Client: The site's most distinctive residue is an arginine on a loop just past the end of a strand. It belongs to the target, a DUF7264 domain-containing protein from Rhodococcus.

Target sequence: MLGWVPKIDNIFLSFGQDWILARTRRGGALNPGTEAFIEWANGTRWDGVVLGDTVVWKVESEQADLIPHGMNFKMRIRYPDTGGSDEFADFDWYEGKAQRRNT

Starting 64-residue minibinder: SEEERKKFERAQEVVREYLAENPDANWSELAEKLLEIYNDDGEGWFTFGFKEKDGKYEIIHVLN

The two are predicted to dock like this:
């Protein structure tokens, strides 16, 4: 069975800076019950806020600074599955690592 | 490319101006403003991200 293949990219973080990301669905509003989240390898989870056609993460520096360089993450969207026996259908949007700039 | 760099610089300005006037941002509205810079017929998702400190914003990503 062919499945969704996540995009590979990094989350770029800087100490003392808030991290903000917005993803907007160009086809319209997301179904009610849709969840989006980033899971870090250390068990930390950053939940996105779903507002209409957009998922927004606003992660304050106090939380973002806790993620070390090189830590793996997966970013997922979870749709409510109203047509099957399962409650949710998950798709991996991105996976990669935290990247901090070295000078 | 020089054209991509100019779009990115314009995107930086748009984000700064918008967020200075709209601290409780309407993210869909901001996405539409950025799409005017980058939109050529993209489909699916539009993604943008930035870092912020002391009211200064640095755009990290603008993706289709």
């Amino acid at each position: 069975m062919l499945g969704w293949v996540p995009k590979i990219d990094n989350i770029f973080l800087s100490f003392g800076q808030d991290w903000i990301l917005a993803r907007t669905r160009r086809g319209g509003a997301l179904n009610p019950g849709t969840e989006a989240f980033i899971e870090w390898a250390n068990g930390t989870r950053w939940d996105g806020v779903v507002l209409g056609d957009t998922v927004v993460w606003k992660v304050e520096s106090e939380q973002a600074d806790l993620i070390p360089h090189g830590m793996n993450f997966k970013m997922r969207i979870r749709y409510p599955d109203t047509g099957g026996s399962d409650e949710f259908a998950d798709f991996d949007w991105y996976e990669g690592k935290a990247q901090r700039r070295n000078t | 490319s020089e054209e991509e760099r100019k779009k990115f610089e314009r995107a930086q300005e748009v984000v700064r101006e918008y967020l200075a006037e709209n601290p409780d941002a309407n993210w869909s509205e901001l996405a539409e403003k950025l799409l005017e810079i980058y939109n050529d017929d993209g489909e699916g998702w539009f993604t943008f991200g930035f870092k912020e400190k002391d009211g200064k914003y640095e755009i990290i990503h603008v993706l289709n």

How do they meet?

Consultant: Every structure and binding verdict here is a computed prediction, not a measurement. The binder's first strand pairs with the target's backbone from D18 to that arginine, R26. Its second helix and second strand add side-chain contacts. Each candidate makes swaps in the template, the best binder so far.

Client: K53F: keep or toss, binding-wise?

Consultant: Toss; predicted binding is far worse. The binder's K53, on the first strand, rests against the target's Q17. With phenylalanine, no reliable complex emerges. A rigid, oily ring may suit this polar spot poorly.

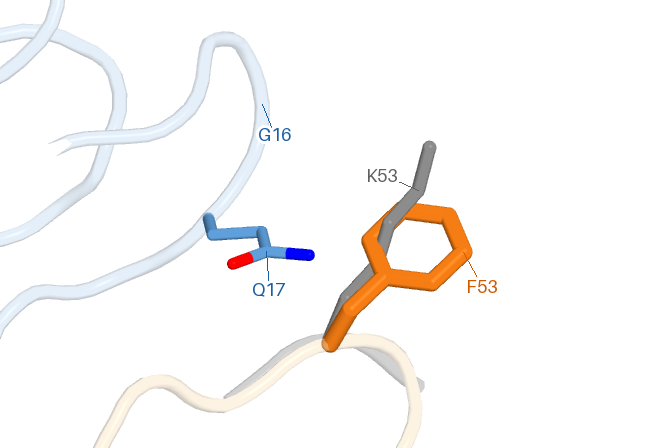
K53F near the target's G16 and Q17, with the old side chain gray, the new one orange and target residues blue. The close-ups each come from a single predicted structure, whose polar contacts are dashed; the text counts only contacts that most of the models share.

Client: What is the expected binding outcome of K51H?

Consultant: Binding is expected to improve, so this becomes the template. On the first strand, lysine touches the target's L13, S14 and Q17 and hydrogen-bonds to S14. Histidine still touches those residues, but bonds instead to Q17 and the backbone of F12. Its compact ring can both donate and accept hydrogen bonds, which plausibly suits this stretch.

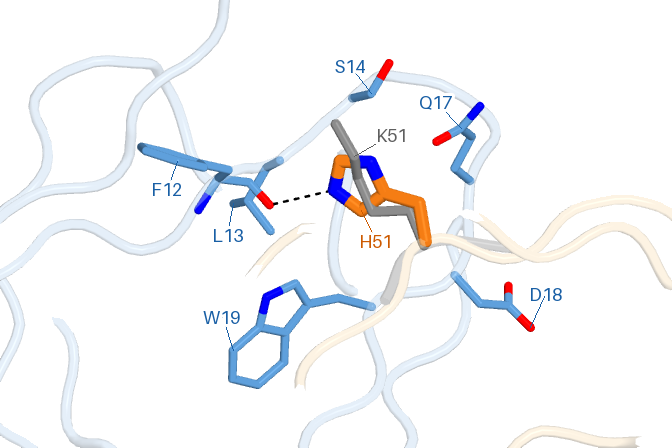
K51H with the target's F12, L13, S14, Q17, D18 and W19.

Client: Is L63I likely to make the binder stickier toward the target?

Consultant: No, likely far less sticky. Either side chain at this second-strand position meets the target's Y94, but the binder's nearby H61 loses its hold on the target's I11 and F12. Isoleucine branches closer to the backbone and might shift the strand, though that hardly explains so large a drop.

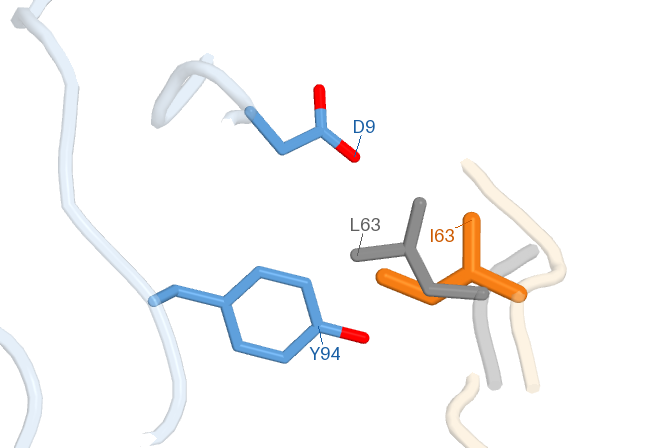
L63I beside the target's D9 and Y94.

Client: G42W with H61V: keep or toss?

Consultant: Toss; binding is predicted to worsen sharply. The binder's loop residue G42 only grazes the target's R26, while H61 contacts the target's I11, F12 and L21 and bonds to the F12 backbone. The candidate has no dependable bound structure. Tryptophan could strain the loop, and valine cannot make that side-chain bond; either may be responsible.

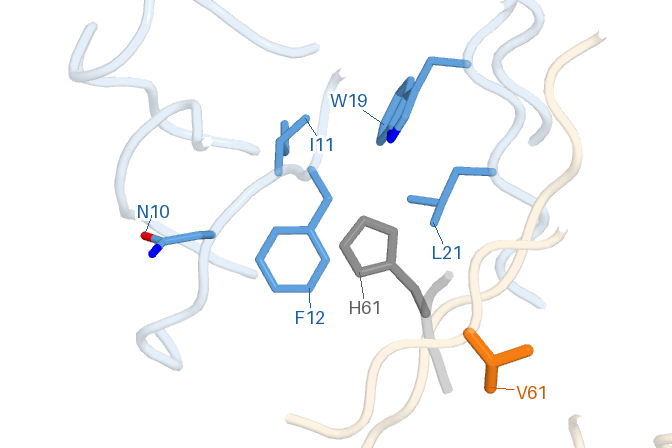
H61V laid onto the earlier design's pose, with the target's N10, I11, F12, W19 and L21.

Client: What should we expect from N39M plus G49F?

Consultant: Greatly diminished binding is predicted. In the template, the binder's loop residue N39 hydrogen-bonds to the target's R26, and first-strand G49 brushes the target's I20 and L21. After the swaps, the binder cannot be placed with confidence. Methionine gives up a polar group and phenylalanine may crowd the paired strands, but their effects cannot be separated.

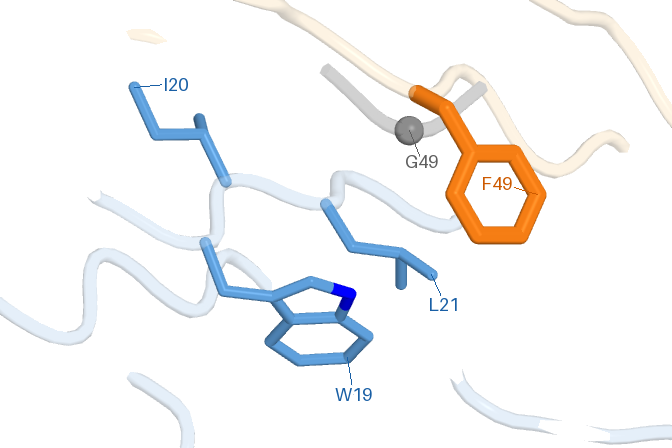
G49F by the target's W19, I20 and L21.

Client: Is Y57F likely to make it stickier?

Consultant: No, likely less sticky. The second-strand tyrosine lies against the target's I20, which phenylalanine hardly reaches. The binder's H51 and H61 lose contacts too. The missing hydroxyl may help position the ring, though it has no evident hydrogen bond to the target.

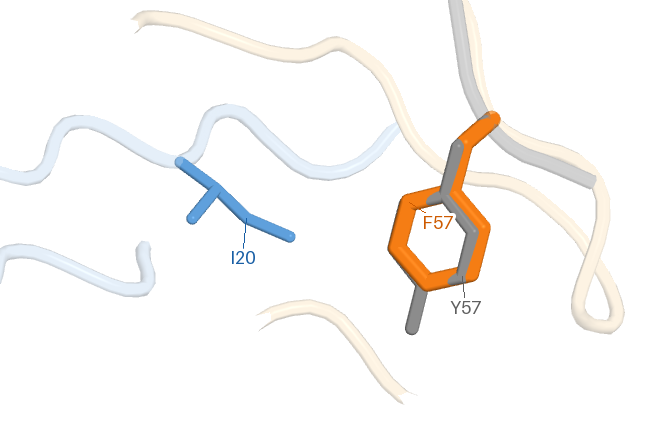
Y57F next to the target's I20.

Client: Keep or toss F46I?

Consultant: Keep; predicted binding improves, giving a new template. Both first-strand residues pair with the backbone of the target's T24 and lean on R26. Elsewhere, the binder's I60 picks up the target's F12. Isoleucine favors strands and may steady the pairing, but the unchanged local contacts leave the reason open.

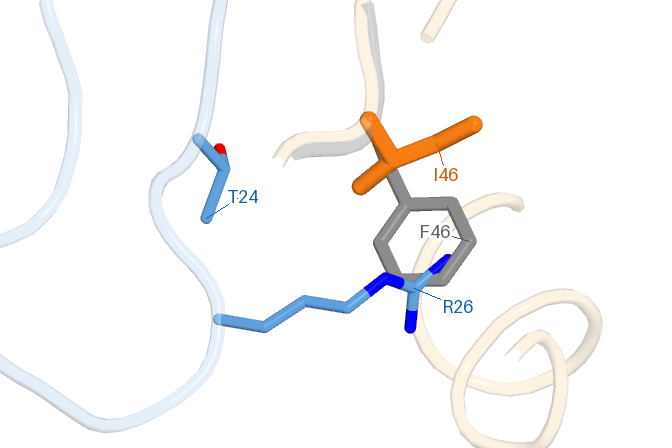
F46I alongside the target's T24 and R26.

Client: What is the binding outlook for D40P?

Consultant: Binding is predicted to be much weaker. Aspartate and proline alike only skim the target's R26 from the binder's loop. Farther off, the binder's H51 and H61 leave the target's F12, and its helix residue A31 replaces L35 against the target's T24. Proline's restricted backbone may be shifting the fit of this template.

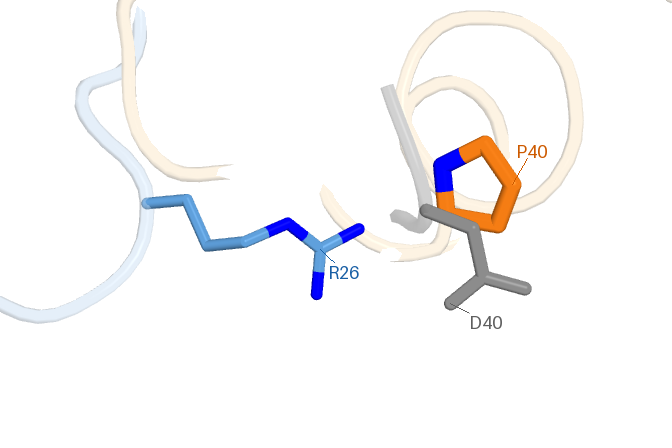
D40P near the target's R26.

Client: Are D41G and H61F together likely to add stickiness?

Consultant: No, the candidate is likely far less sticky. The binder's loop position 41 loses its faint touch on the target's R26. At binder position 61, phenylalanine retains the target's L21 but loses F12, and the binder's N64 gives up backbone bonds to the target's R23 and Y94. A looser loop or the nonpolar ring could be the cause.

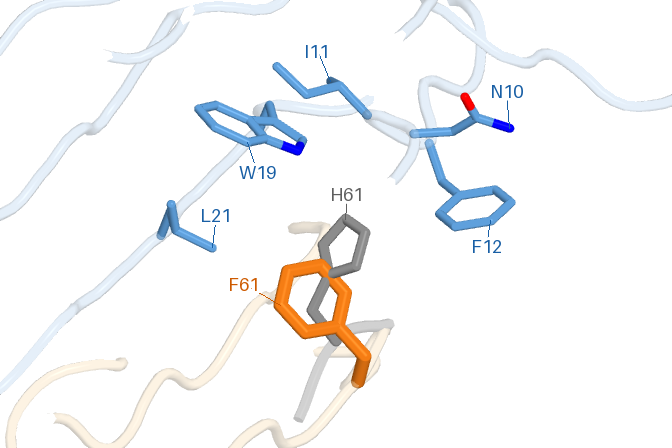
H61F with the target's N10, I11, F12, W19 and L21.

Client: E43W with I60F: keep or toss?

Consultant: Toss; modelled binding falls steeply. Loop position 43 stays at the fringe of the target's R26. On the second strand, phenylalanine extends isoleucine's contact with the target's F12 to W19 and L21, but the binder's H61 loses F12 and L21. The ring may displace its neighbor, although the tryptophan could also be at fault.

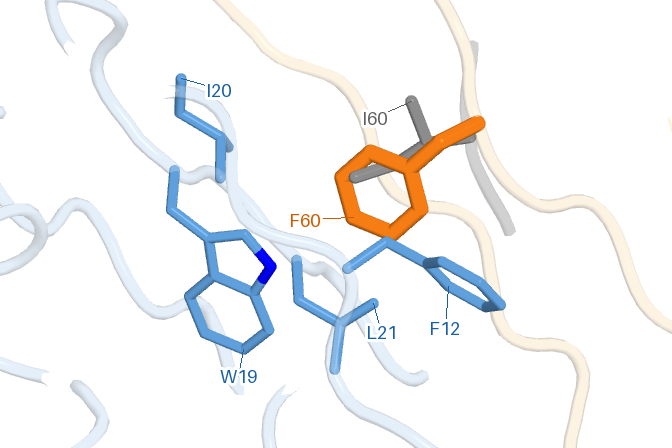
I60F among the target's F12, W19, I20 and L21.

Client: What is the expected outcome of D41E?

Consultant: Binding is expected to be about unchanged, so the template stays. The loop aspartate scarcely meets the target's R26, and glutamate has no lasting target contact. The charge is preserved, and there seems little to lose here.

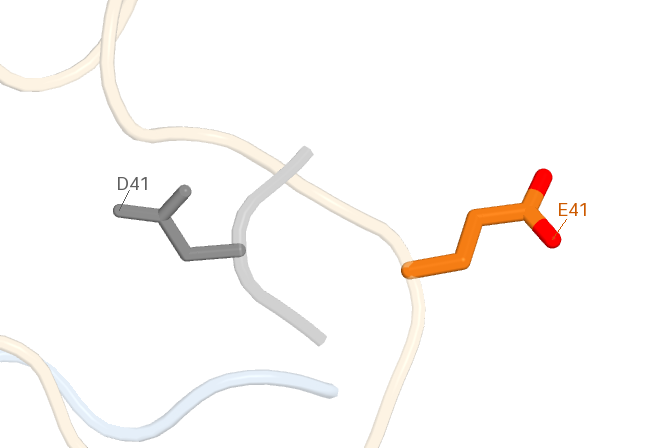
D41E, with the old binder laid onto the new pose and no target residue close enough to draw.

Client: Would E43A plus H51K make it stickier?

Consultant: No, likely much less sticky. Alanine, like glutamate, is marginal to the target's R26. Lysine regains the bond to the target's S14 and still touches Q17, but gives up histidine's bonds to Q17 and the F12 backbone, along with the L13 contact. That fits the earlier preference for histidine, though E43A may contribute.

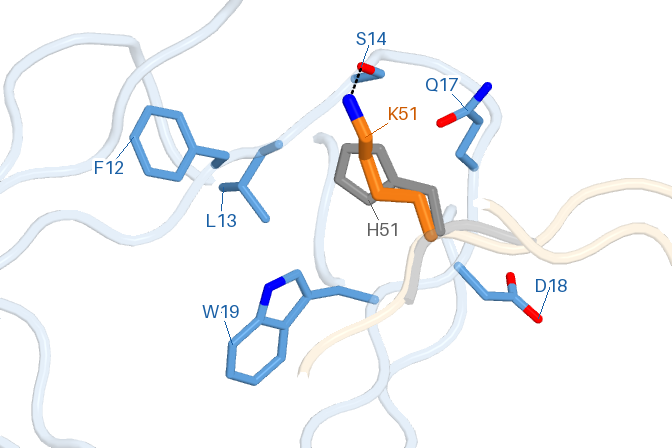
H51K beside the target's F12, L13, S14, Q17, D18 and W19.

Client: A31S with W45F: keep or toss?

Consultant: Keep; computed binding improves, and both enter the template. Helix position 31 brushes the target's A22 before and after. On the first strand, phenylalanine retains tryptophan's contacts with the target's R23, T24, R25, L30 and W93, loses I77, and adds a backbone bond to R26. A smaller ring may let the strand settle closer, but neither swap can take sole credit.

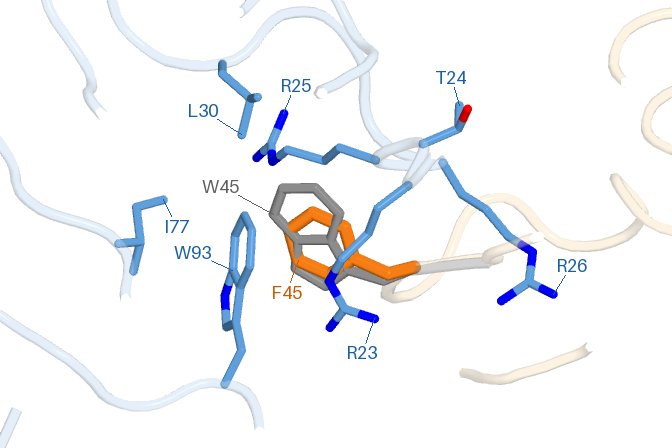
W45F amid the target's R23, T24, R25, R26, L30, I77 and W93.

Client: What binding do you expect from H61K?

Consultant: Probably about the same, so histidine stays. It touches the target's I11, F12, W19 and L21 and bonds to the F12 backbone. Lysine keeps only the F12 contact but forms a salt bridge with the target's D9. The charge pairing plausibly offsets the losses.

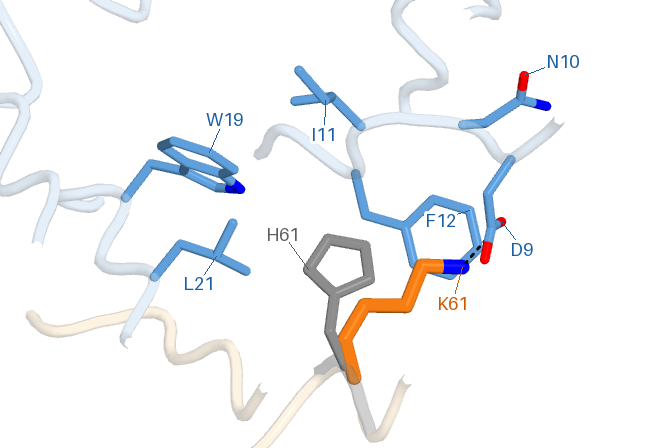
H61K with the target's D9, N10, I11, F12, W19 and L21.

Client: Is F45I with F48H likely to be stickier?

Consultant: No, likely far less sticky. The binder's F45 occupies the patch around the target's L30 and W93, and F48 pairs with the backbone of the target's A22. No trustworthy complex appears once both change. Isoleucine may underfill the patch, or the more polar histidine may unsettle the strand.

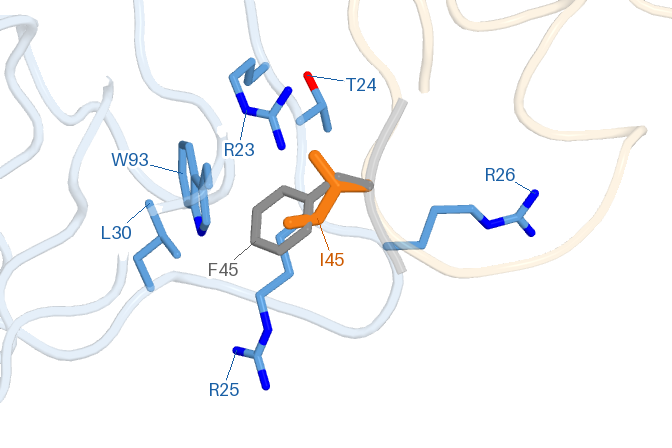
F45I facing the target's R23, T24, R25, R26, L30 and W93.

Client: D40P on the present template: keep or toss?

Consultant: Either; predicted binding is essentially unaffected, and aspartate stays. Both residues again only graze the target's R26. The same swap carried a large predicted cost before A31S and W45F, so its effect appears to depend on the background. The local contacts don't say why.

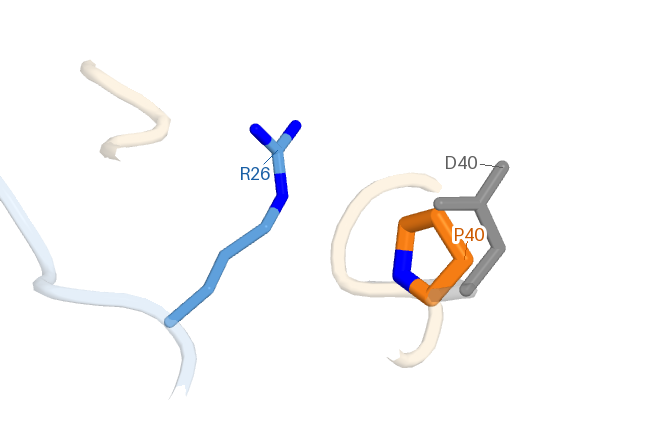
D40P next to the target's R26.

Client: What is the expected binding outcome of T47S?

Consultant: Probably little change, so threonine remains. Serine preserves this first-strand position's contact and hydrogen bond with the target's R23 but, lacking the methyl, loses L21. Meanwhile the binder's H61 shifts toward the target's D9. The hydroxyl seems to be enough here.

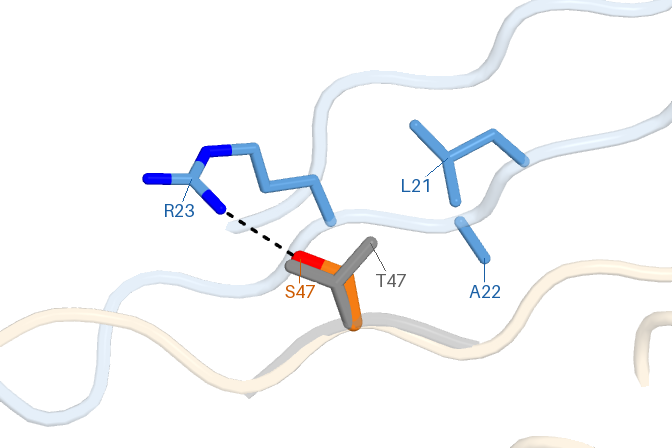
T47S alongside the target's L21, A22 and R23.

Client: Is I60L likely to make the binder stickier?

Consultant: No, likely less sticky. Isoleucine sits against the target's F12, whereas leucine only skirts F12, W19 and R101. The binder's H61 loses contacts as well, and a new salt bridge from binder E58 to target R101 evidently falls short of compensating. Isoleucine's shape may simply fit F12 better.

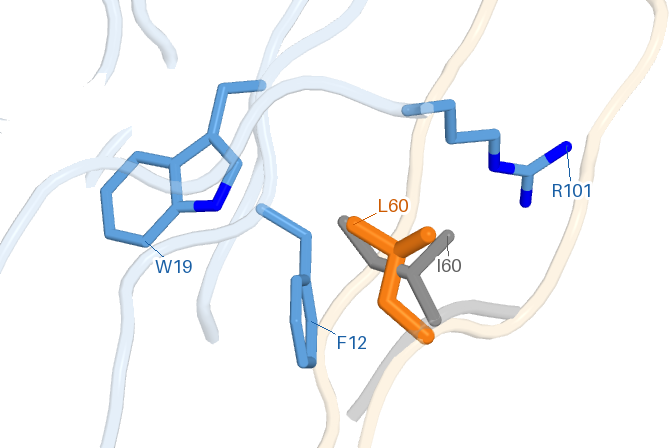
I60L near the target's F12, W19 and R101.

Client: Which design comes out best overall?

Consultant: The one carrying A31S, W45F, F46I and K51H. Its interface is modelled with confidence, and its predicted binding is far better than the start's.

Final sequence: SEEERKKFERAQEVVREYLAENPDANWSELSEKLLEIYNDDGEGFITFGFHEKDGKYEIIHVLN

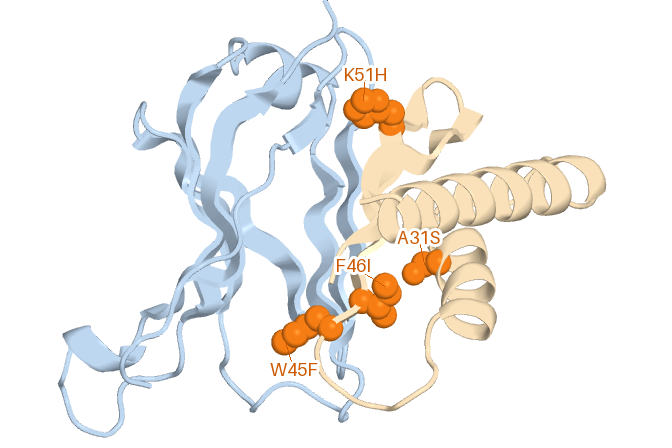
The whole final complex, with the target pale blue, the binder pale orange and side chains that differ from the start as orange spheres.

Client: So what does this target want from a binder?

Consultant: The predictions favor a strand whose backbone, at binder positions 44, 46, 48, 50 and 52, pairs with the target's R26, T24, A22, I20 and D18. Along it, they favor an aromatic at binder position 45 for the target's L30 and W93 patch, isoleucine at 46, a small hydroxyl-bearing residue at 47 for the target's R23, and histidine at 51 for the target's Q17 and F12 backbone.

Around that strand, the binder's W27 covers the target's I20, A22, V56 and K58, though no candidate varies it. The predictions prefer the binder's Y57 near the target's I20, I60 against the target's F12, and L63 against the target's Y94. Binder position 61 accepts histidine or a lysine that reaches the target's D9.

They argue against phenylalanine at binder position 53 and against even conservative-looking swaps at 57, 60 and 63. Candidates with bulky rings added at 42, 43, 49, 60 or 61 also fare badly in the predictions, though always with a second swap present. Proline at 40 brings no predicted gain and, depending on the template, can cost a great deal.